The starting design is a 123-residue nanobody (VHH) directed at the dynein light chain roadblock of aphids (Aphidinae). It lies across a target strand and the helices on either side.

Target sequence: MDIVQHEFEETLKRIQSQKDVFGVIVVKNNGDIITSTLDNRSSVSHAERIMKLADNAKSCVRNLDPSNELIVLRMGTKKREVLVKPGKDFIMIVLRKQNFKSLMRSIIANS

Starting design: DVQLVESGGGLVQPGGSLRLSCVASGFLLEIYLVGWVRQAPGKGLEWVSDINVRGDTNYADSVKGRFAISRDNAKNTLYLQMNRLKPEDTAVYYCARHSYSISSFSVKTILIAGQGTQVTVSS

Backbone model:
């Protein structure tokens, strides 16, 4: 238990310290926000909406193949990238710099 | 095992000051919403103050301008500086780790609390 808590906290601090990460939210499956680097209003609005989306994505994966499970949901938007990692007891949401520009540059160079 | 241990309470005259401390073990204070709640004799729990991961602080109206919450991440310790104390501040003060619900913004849930420290403000 102490080792698992320590590893969670170490992982969280490592993610939060990355240059391209500007938000981390951990929310329990019941909707309780455990930790967030955002202000409370932003934390609630992101968690509420993204949990609904993650639930739908989980259902989609399971309905297509009941032996499968969603491990990560990654959304690229105009301003940012949103990573959603569902877990056993909670969901981790990471807001970071959009890297679509780098991908587009690679596609253009090869075409 | 997670634990919060409060200290710094005592008997003080009206207008006096006290500094409460809360040492956490088993988890890092800096990654959670943490704060202070109190329970006056014969009353329920009253939220006093909290500090979030960003370091933003919030206070109950009854203590604004008199109390200051702070956190020392190196010592994993939370503080409450209490100035211009009034008899109404007499209570057991608890250090708490909170969560809050996406469905109820104003309601905070105490996940972990200490055993408390008594503050008595009396002539």
């Amino acid at each position: 238990m102490d080792i698992v808590q320590h590893e969670f906290e170490e992982t969280l601090k490592r993610i939060q310290s990355q240059k391209d990460v500007f938000g981390v939210i951990v929310v329990k499956n019941n909707g309780d926000i455990i930790t967030s680097t955002l202000d409370n209003r932003s934390s609630v609005s992101h968690a509420e909406r993204i949990m609904k989306l993650a639930d739908n994505a989980k259902s989609c994966v399971r309905n297509l193949d009941p032996s499968n499970e969603l491990i990560v949901l990654r959304m690229g938007t105009k301003k940012r990238e949103v990573l959603v990692k569902p877990g056993k007891d909670f969901i981790m949401i990471v807001l970071r710099k959009q890297n679509f520009k780098s991908l587009m540059r690679s596609i253009i160079a090869n075409s | 095992d997670v634990q919060l241990v409060e200290s710094g309470g005592g008997l003080v005259q009206p207008g006096g000051s006290l500094r409460l401390s809360c040492v956490a073990s088993g988890f890092l204070l800096e990654i959670y919403l943490v704060g202070w709640v109190r329970q006056a004799p014969g009353k329920g729990l009253e939220w006093v103050s909290d500090i979030n991961v960003r370091g933003d602080t919030n206070y109950a109206d009854s203590v604004k301008g008199r109390f200051a919450i702070s956190r020392d991440n190196a010592k994993n310790t939370l503080y409450l500086q209490m100035n211009r104390l009034k008899p109404e501040d007499t209570a057991v003060y608890y250090c708490a780790r909170h969560s809050y619900s996406i469905s109820s913004f104003s309601v905070k849930t105490i996940l972990i609390a200490g055993q408390g420290t008594q503050v008595t403000v009396s002539s």

All structures and binding effects here are computed predictions, and none has been measured. Residues are numbered sequentially along each chain, without an antibody numbering scheme.

In the binder's first loop, CDR1, Leu28 and Ile31 rest on the target helix bearing Glu9, Leu12 and Lys13, while Glu30 forms a salt bridge with that lysine. Binder Tyr32 hydrogen-bonds to target Gln5 and Glu9. In CDR2, Val53 and Arg54 cover the target from Ser36 to Asp39. In CDR3, Tyr100 and Ile102 make backbone hydrogen bonds with target Ile33 and Gly31, respectively, and their side chains join binder Phe105 around target Val44. Each step mutates the incumbent, the best design so far.

## Step 1: Y32E+I102P

With Y32E+I102P, the design is far less likely to bind, by the model. Tyr32 normally bonds to target Gln5 and Glu9 and leans on Ile34, while binder Ile102 pairs its backbone with target Gly31. The variant cannot be placed reliably, so any explanation is an inference. Glutamate would bring a negative charge near target Glu9, and proline, lacking an amide hydrogen, could disrupt the backbone pairing. Either or both may be responsible. The starting design remains the incumbent.

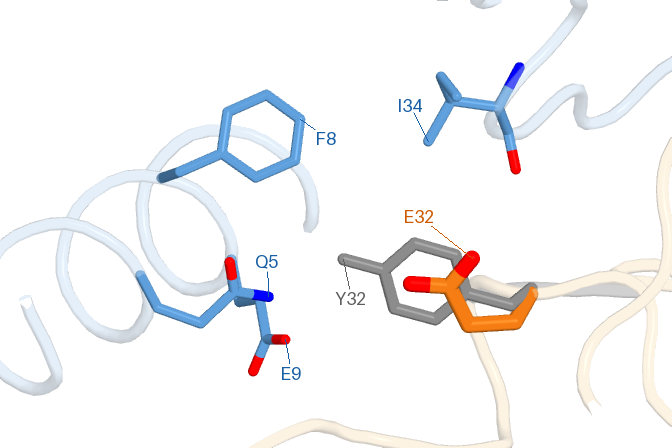
Y32E laid onto the earlier pose, with the old side chain in gray, the new one in orange, and target Gln5, Phe8, Glu9 and Ile34 in blue. The close-ups each come from a single predicted structure, whose polar contacts are dashed; only those that persist from model to model count as bonds in the text.

## Step 2: I31L

I31L is predicted to bind better. Like isoleucine, leucine touches target Glu9 and Leu12 and makes a backbone hydrogen bond to target Thr35, but it also reaches target Lys13. Next door, binder Tyr32 now packs against target Glu9. Moving the side chain's branch one carbon outward probably fits this helix better, where even the charged residues offer nonpolar stems. I31L is carried forward.

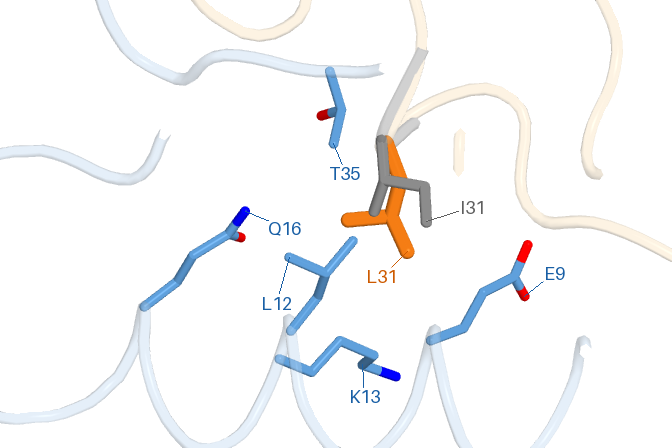
I31L beside target Glu9, Leu12, Lys13, Gln16 and Thr35.

## Step 3: R54S

R54S leaves computed binding about the same. Arginine lies along the target loop of Thr37, Leu38 and Asp39, forming a salt bridge with the aspartate. Serine trades all this for a hydrogen bond to the backbone of target Thr37. The new bond may compensate, or the salt bridge may be worth little, as is common where water competes for the charges. The incumbent keeps Arg54.

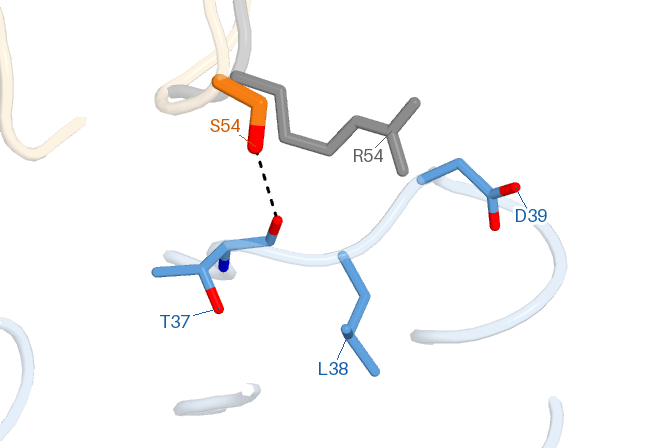
R54S beside target Thr37, Leu38 and Asp39.

## Step 4: R54Y

R54Y brings a large predicted loss. Tyrosine touches and hydrogen-bonds to target Thr37 but gives up Leu38 and Asp39. Serine gives those up too, so the cause probably lies elsewhere. Here binder Val53 also loses target Ser36, and binder Tyr100 and Phe105 both lose target Val44. The rigid ring may shift the whole binder, a cost that new contacts from binder Tyr32 to target Thr35 and binder Ser99 to target Ile33 do not repay. The mutation is dropped.

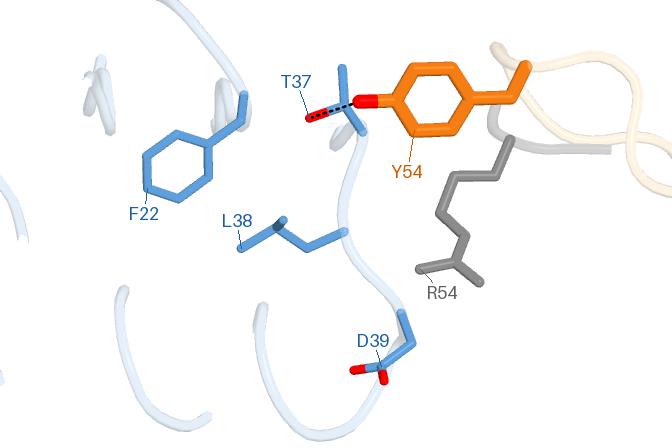
R54Y with target Phe22, Thr37, Leu38 and Asp39.

## Step 5: Y100W

Y100W is expected to make little difference. Tryptophan keeps the backbone bond with target Ile33 and the packing against Ile33 and Asn40. It exchanges target Val44 and the hydrogen bond to Asn40 for contact with Ser36 and Ser43. Elsewhere, binder Tyr32 gains target Thr35, and binder Arg54 loses its hold on target Asp39. The larger ring seems to fit, with gains and losses roughly cancelling, and the incumbent stands.

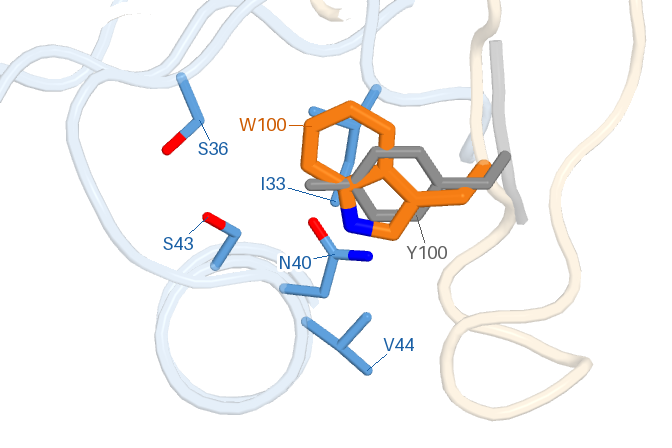
Y100W among target Ile33, Ser36, Asn40, Ser43 and Val44.

## Step 6: V53T

Computed binding goes down with V53T. Valine packs against target Ser36 and Thr37, whereas threonine makes a hydrogen bond to the Ser36 backbone instead. Binder Arg54 also stops packing against target Asp39. Because valine and threonine have nearly the same shape, polarity is the likely cause: the new bond may not repay the lost packing and the cost of stripping water from a hydroxyl. Val53 stays.

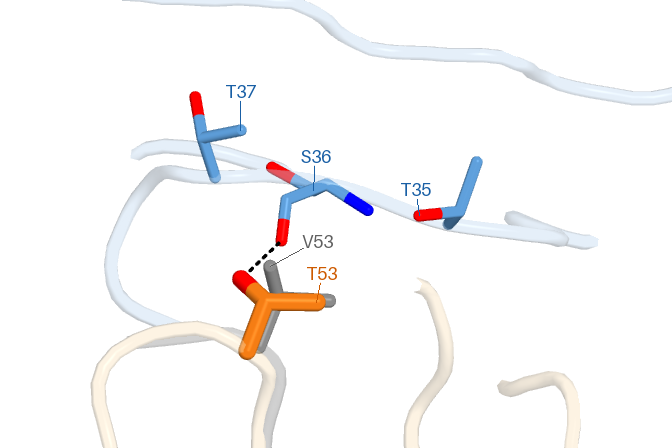
V53T next to target Thr35, Ser36 and Thr37.

## Step 7: G26Y+I102L

G26Y+I102L is predicted to bind about as well as the incumbent. Gly26 only grazes target Met1 and Gln5, and tyrosine settles against Met1. Binder Leu102 preserves the backbone bond with target Gly31 and the packing on Gly31, Ile33 and Glu48, adding Val44 and Ala47 in this comparison. Binder Ser99 gains a bond to the backbone of target Ile33, while binder Tyr100 loses its packing there. Both mutations appear tolerated, although opposing effects could be cancelling. Neither is kept.

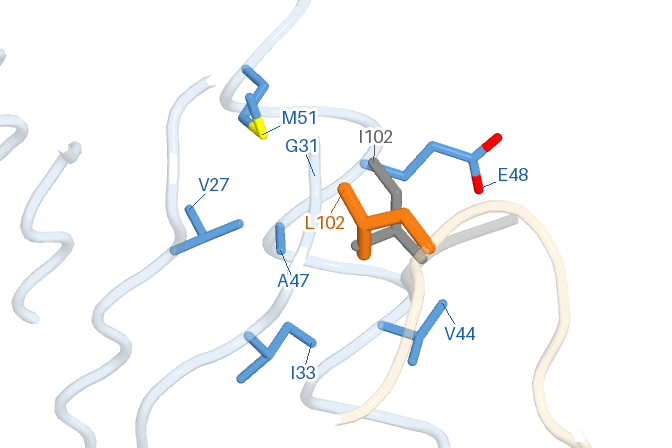
I102L among target Gly31, Ile33, Val44, Ala47, Glu48 and Met51.

## Step 8: Y100R

Y100R is expected to hurt. Arginine forms a salt bridge with target Asp32 but abandons tyrosine's contacts with target Ile33, Asn40 and Val44. The backbone bond to Ile33 passes to binder Ser101, and binder Ile102 loses its bond to target Gly31, suggesting that CDR3 slips out of register. Farther away, binder Leu31 loses target Lys13, and binder Arg54 loses its salt bridge. The new charge pair seems a poor exchange for this rearrangement, and the incumbent is unchanged.

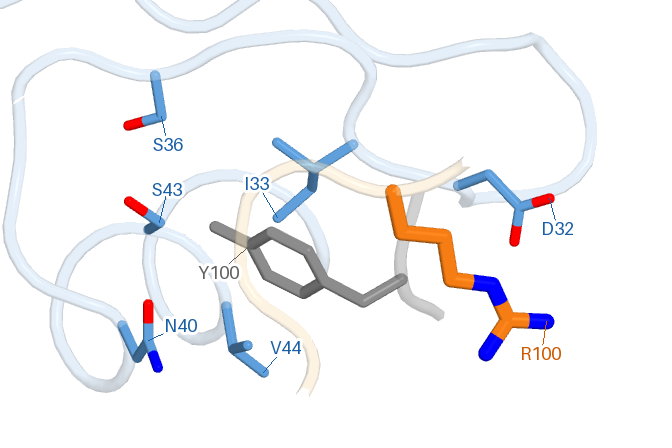
Y100R with target Asp32, Ile33, Asn40 and Val44.

## Step 9: F27N+V53L

Computed binding falls sharply with F27N+V53L. In the incumbent, Phe27 only brushes target Gln5 and Glu9, while Val53 sits against target Ser36 and Thr37. The variant has no dependable pose from which to read new contacts. Leucine may be too long for valine's place, or removing the phenylalanine ring may weaken the internal support of CDR1. The effects cannot be separated, and both mutations are discarded.

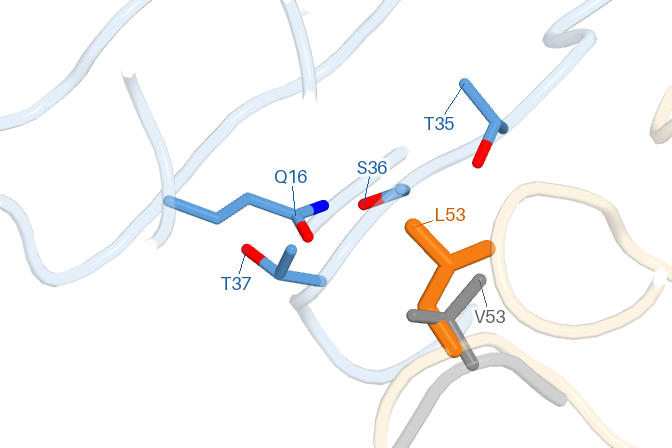
V53L near target Gln16, Thr35, Ser36 and Thr37.

## Step 10: Y32L

Y32L is predicted to bind far worse. Tyrosine both packs against target Glu9 and Ile34 and hydrogen-bonds to target Gln5 and Glu9. Leucine is shorter, with no ring or hydroxyl, and the model finds no convincing placement for the variant. This single mutation isolates position 32 and suggests that hydrophobicity alone is not enough there. The incumbent retains Tyr32.

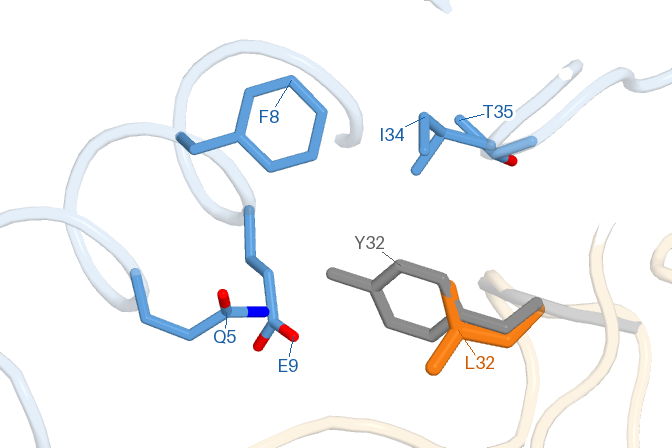
Y32L laid onto the earlier pose, with target Gln5, Phe8, Glu9, Ile34 and Thr35.

## Step 11: L31Y+Y32T

L31Y+Y32T gives a large predicted loss. The incumbent's Leu31 fits against target Glu9, Leu12 and Lys13, where a tyrosine might be crowded. Threonine at binder position 32 has a hydroxyl but is probably too short to reach target Gln5 and Glu9. With no trustworthy pose, both ideas remain conjecture. Losing Tyr32 could be enough by itself, so this step says little about Tyr31. Neither mutation is carried forward.

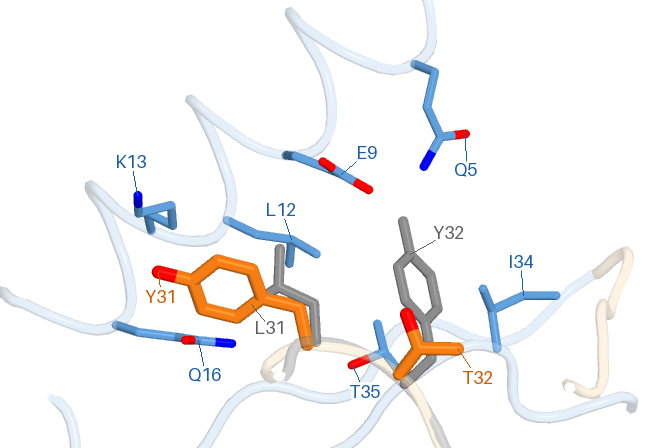
L31Y+Y32T laid onto the earlier pose, with target Gln5, Glu9, Leu12, Lys13, Ile34 and Thr35.

## Step 12: Y100T

Predicted binding holds roughly steady with Y100T. Threonine retains the backbone bond with target Ile33 and a hydrogen bond to target Asn40, but lacks the ring's packing on those residues and Val44. Binder Asp1 gains a hydrogen bond to the backbone of target Asp2. An aromatic ring thus appears dispensable at binder position 100 as long as the backbone pairing survives. The incumbent stays.

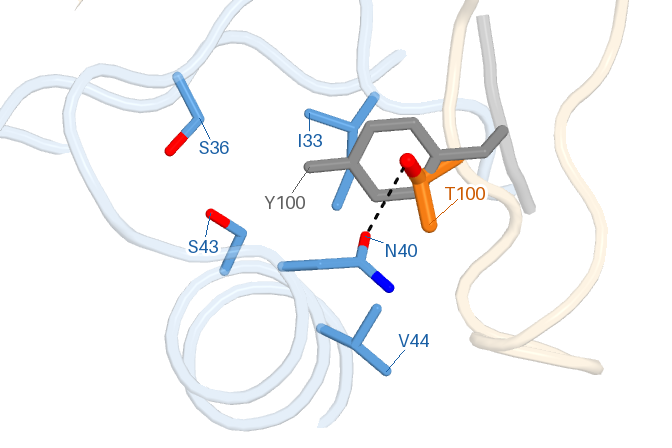
Y100T beside target Ile33, Ser36, Asn40, Ser43 and Val44.

## Step 13: V53H

V53H makes the design much less likely to bind, by the model. Valine fits against target Ser36 and Thr37, whereas the histidine variant yields no reliable arrangement of the complex. Histidine is both larger and more polar. Taken with the threonine result, this suggests a close-fitting spot that prefers a compact, nonpolar side chain. Val53 is retained.

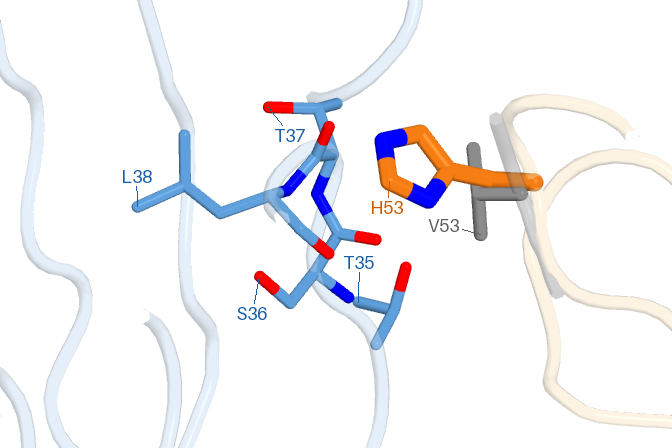
V53H laid onto the earlier pose, with target Thr35, Ser36, Thr37 and Leu38.

## Step 14: Y100L

Computed binding goes up with Y100L. Leucine keeps the backbone bond with target Ile33 and the packing on target Ile33, Asn40 and Val44. The hydrogen bond to Asn40 disappears, as does the salt bridge from binder Arg54 to target Asp39. Since nothing is gained, the contacts alone do not explain the result. Leucine may simply fit the nonpolar surface of target Ile33 and Val44 more comfortably than a ring, while covering more of it than threonine. Y100L joins I31L in the incumbent.

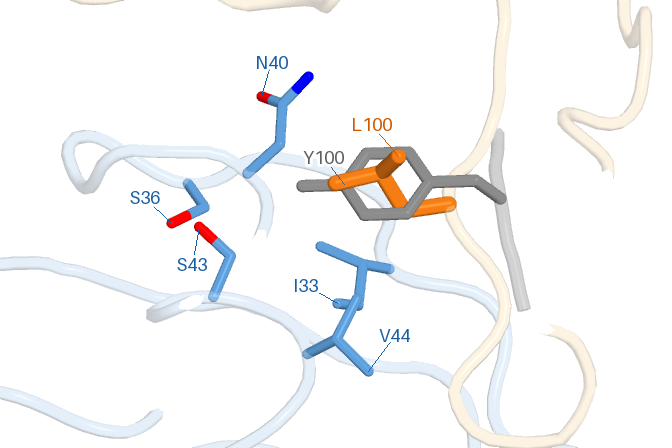
Y100L among target Ile33, Ser36, Asn40, Ser43 and Val44.

## Step 15: F105G+S106G

F105G+S106G produces a predicted gain. Phe105 rests on target Val44 and Ser106 has no consistent contact, whereas both glycines merely skim Val44. Binder Tyr32 picks up target Thr35, and binder Asn52 loses a hydrogen bond to target Asn40. These contacts offer no clear explanation. Glycine allows backbone angles that other residues disfavor, which may let CDR3 settle with less strain. Neither mutation can be credited alone, and both enter the incumbent.

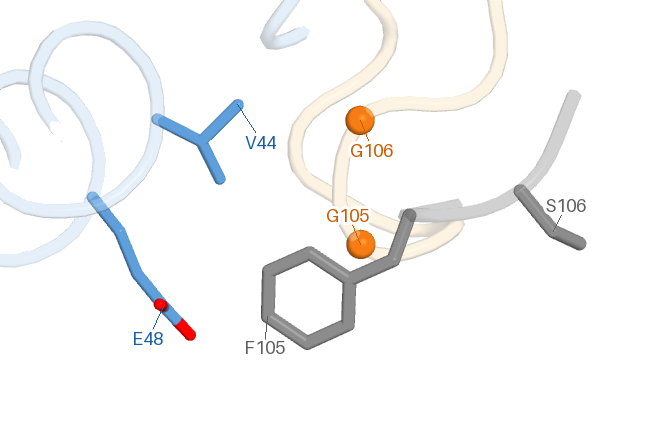
F105G+S106G near target Val44 and Glu48.

## Step 16: G26N

G26N has no appreciable effect on computed binding. Asparagine, like glycine, makes only glancing contact with target Gln5, as suits a position at the rim of the interface. The salt bridge between binder Arg54 and target Asp39 returns without a predicted benefit. The incumbent keeps Gly26.

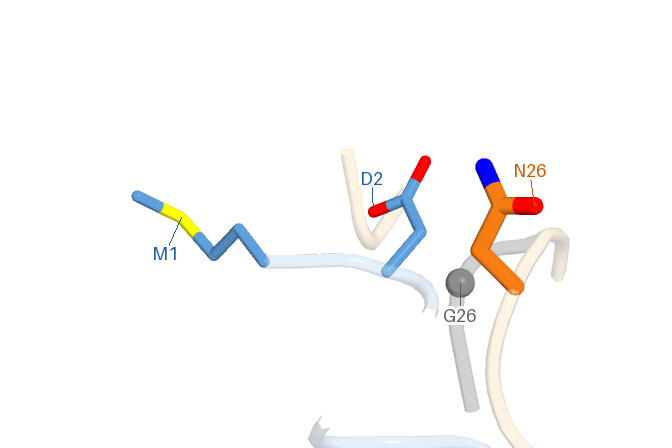
G26N near target Met1 and Asp2.

## The resulting design

The best design overall is the one from step 15, carrying I31L+Y100L+F105G+S106G. It is predicted to bind far better than the starting design, and its interface is modeled with confidence.

Final design: DVQLVESGGGLVQPGGSLRLSCVASGFLLELYLVGWVRQAPGKGLEWVSDINVRGDTNYADSVKGRFAISRDNAKNTLYLQMNRLKPEDTAVYYCARHSLSISSGGVKTILIAGQGTQVTVSS

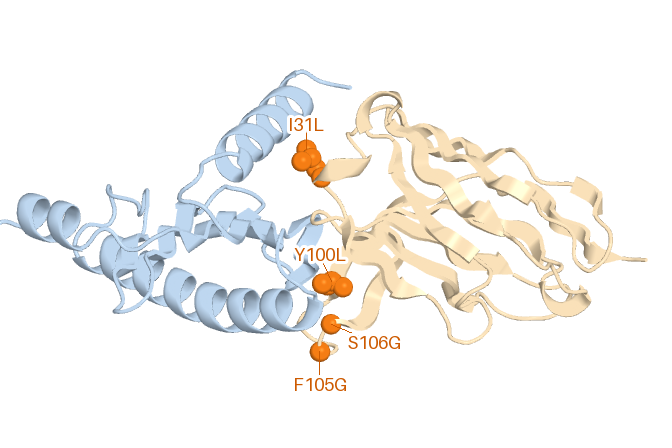
The whole final complex, with the target in pale blue, the binder in pale orange and the side chains that differ from the start as orange spheres.

## What this target wants from a binder

Against the target helix running through Gln5, Glu9 and Lys13, the predictions favor leucine over isoleucine at binder position 31, and tyrosine at 32, where it supplies both packing and hydrogen bonds. Every variant lacking Tyr32 shows a large predicted loss. Against target Ser36 and Thr37, they favor a small, nonpolar valine at binder position 53. Position 54 accepts arginine or serine, and its salt bridge appears optional.

In CDR3, the predictions favor keeping the backbones of positions 100 and 102 paired with target Ile33 and Gly31, with aliphatic side chains covering the surface around target Ile33 and Val44. Leucine does best of the residues tried at 100, with isoleucine retained at 102 and a glycine pair at 105 and 106.

The predictions argue against polar or bulky residues at binder position 53, tyrosine at 54 and arginine at 100. Proline at 102 is suspect on chemical grounds, though it is never tested alone. Overall, they favor close nonpolar fit and intact backbone pairing over an added hydrogen bond or salt bridge.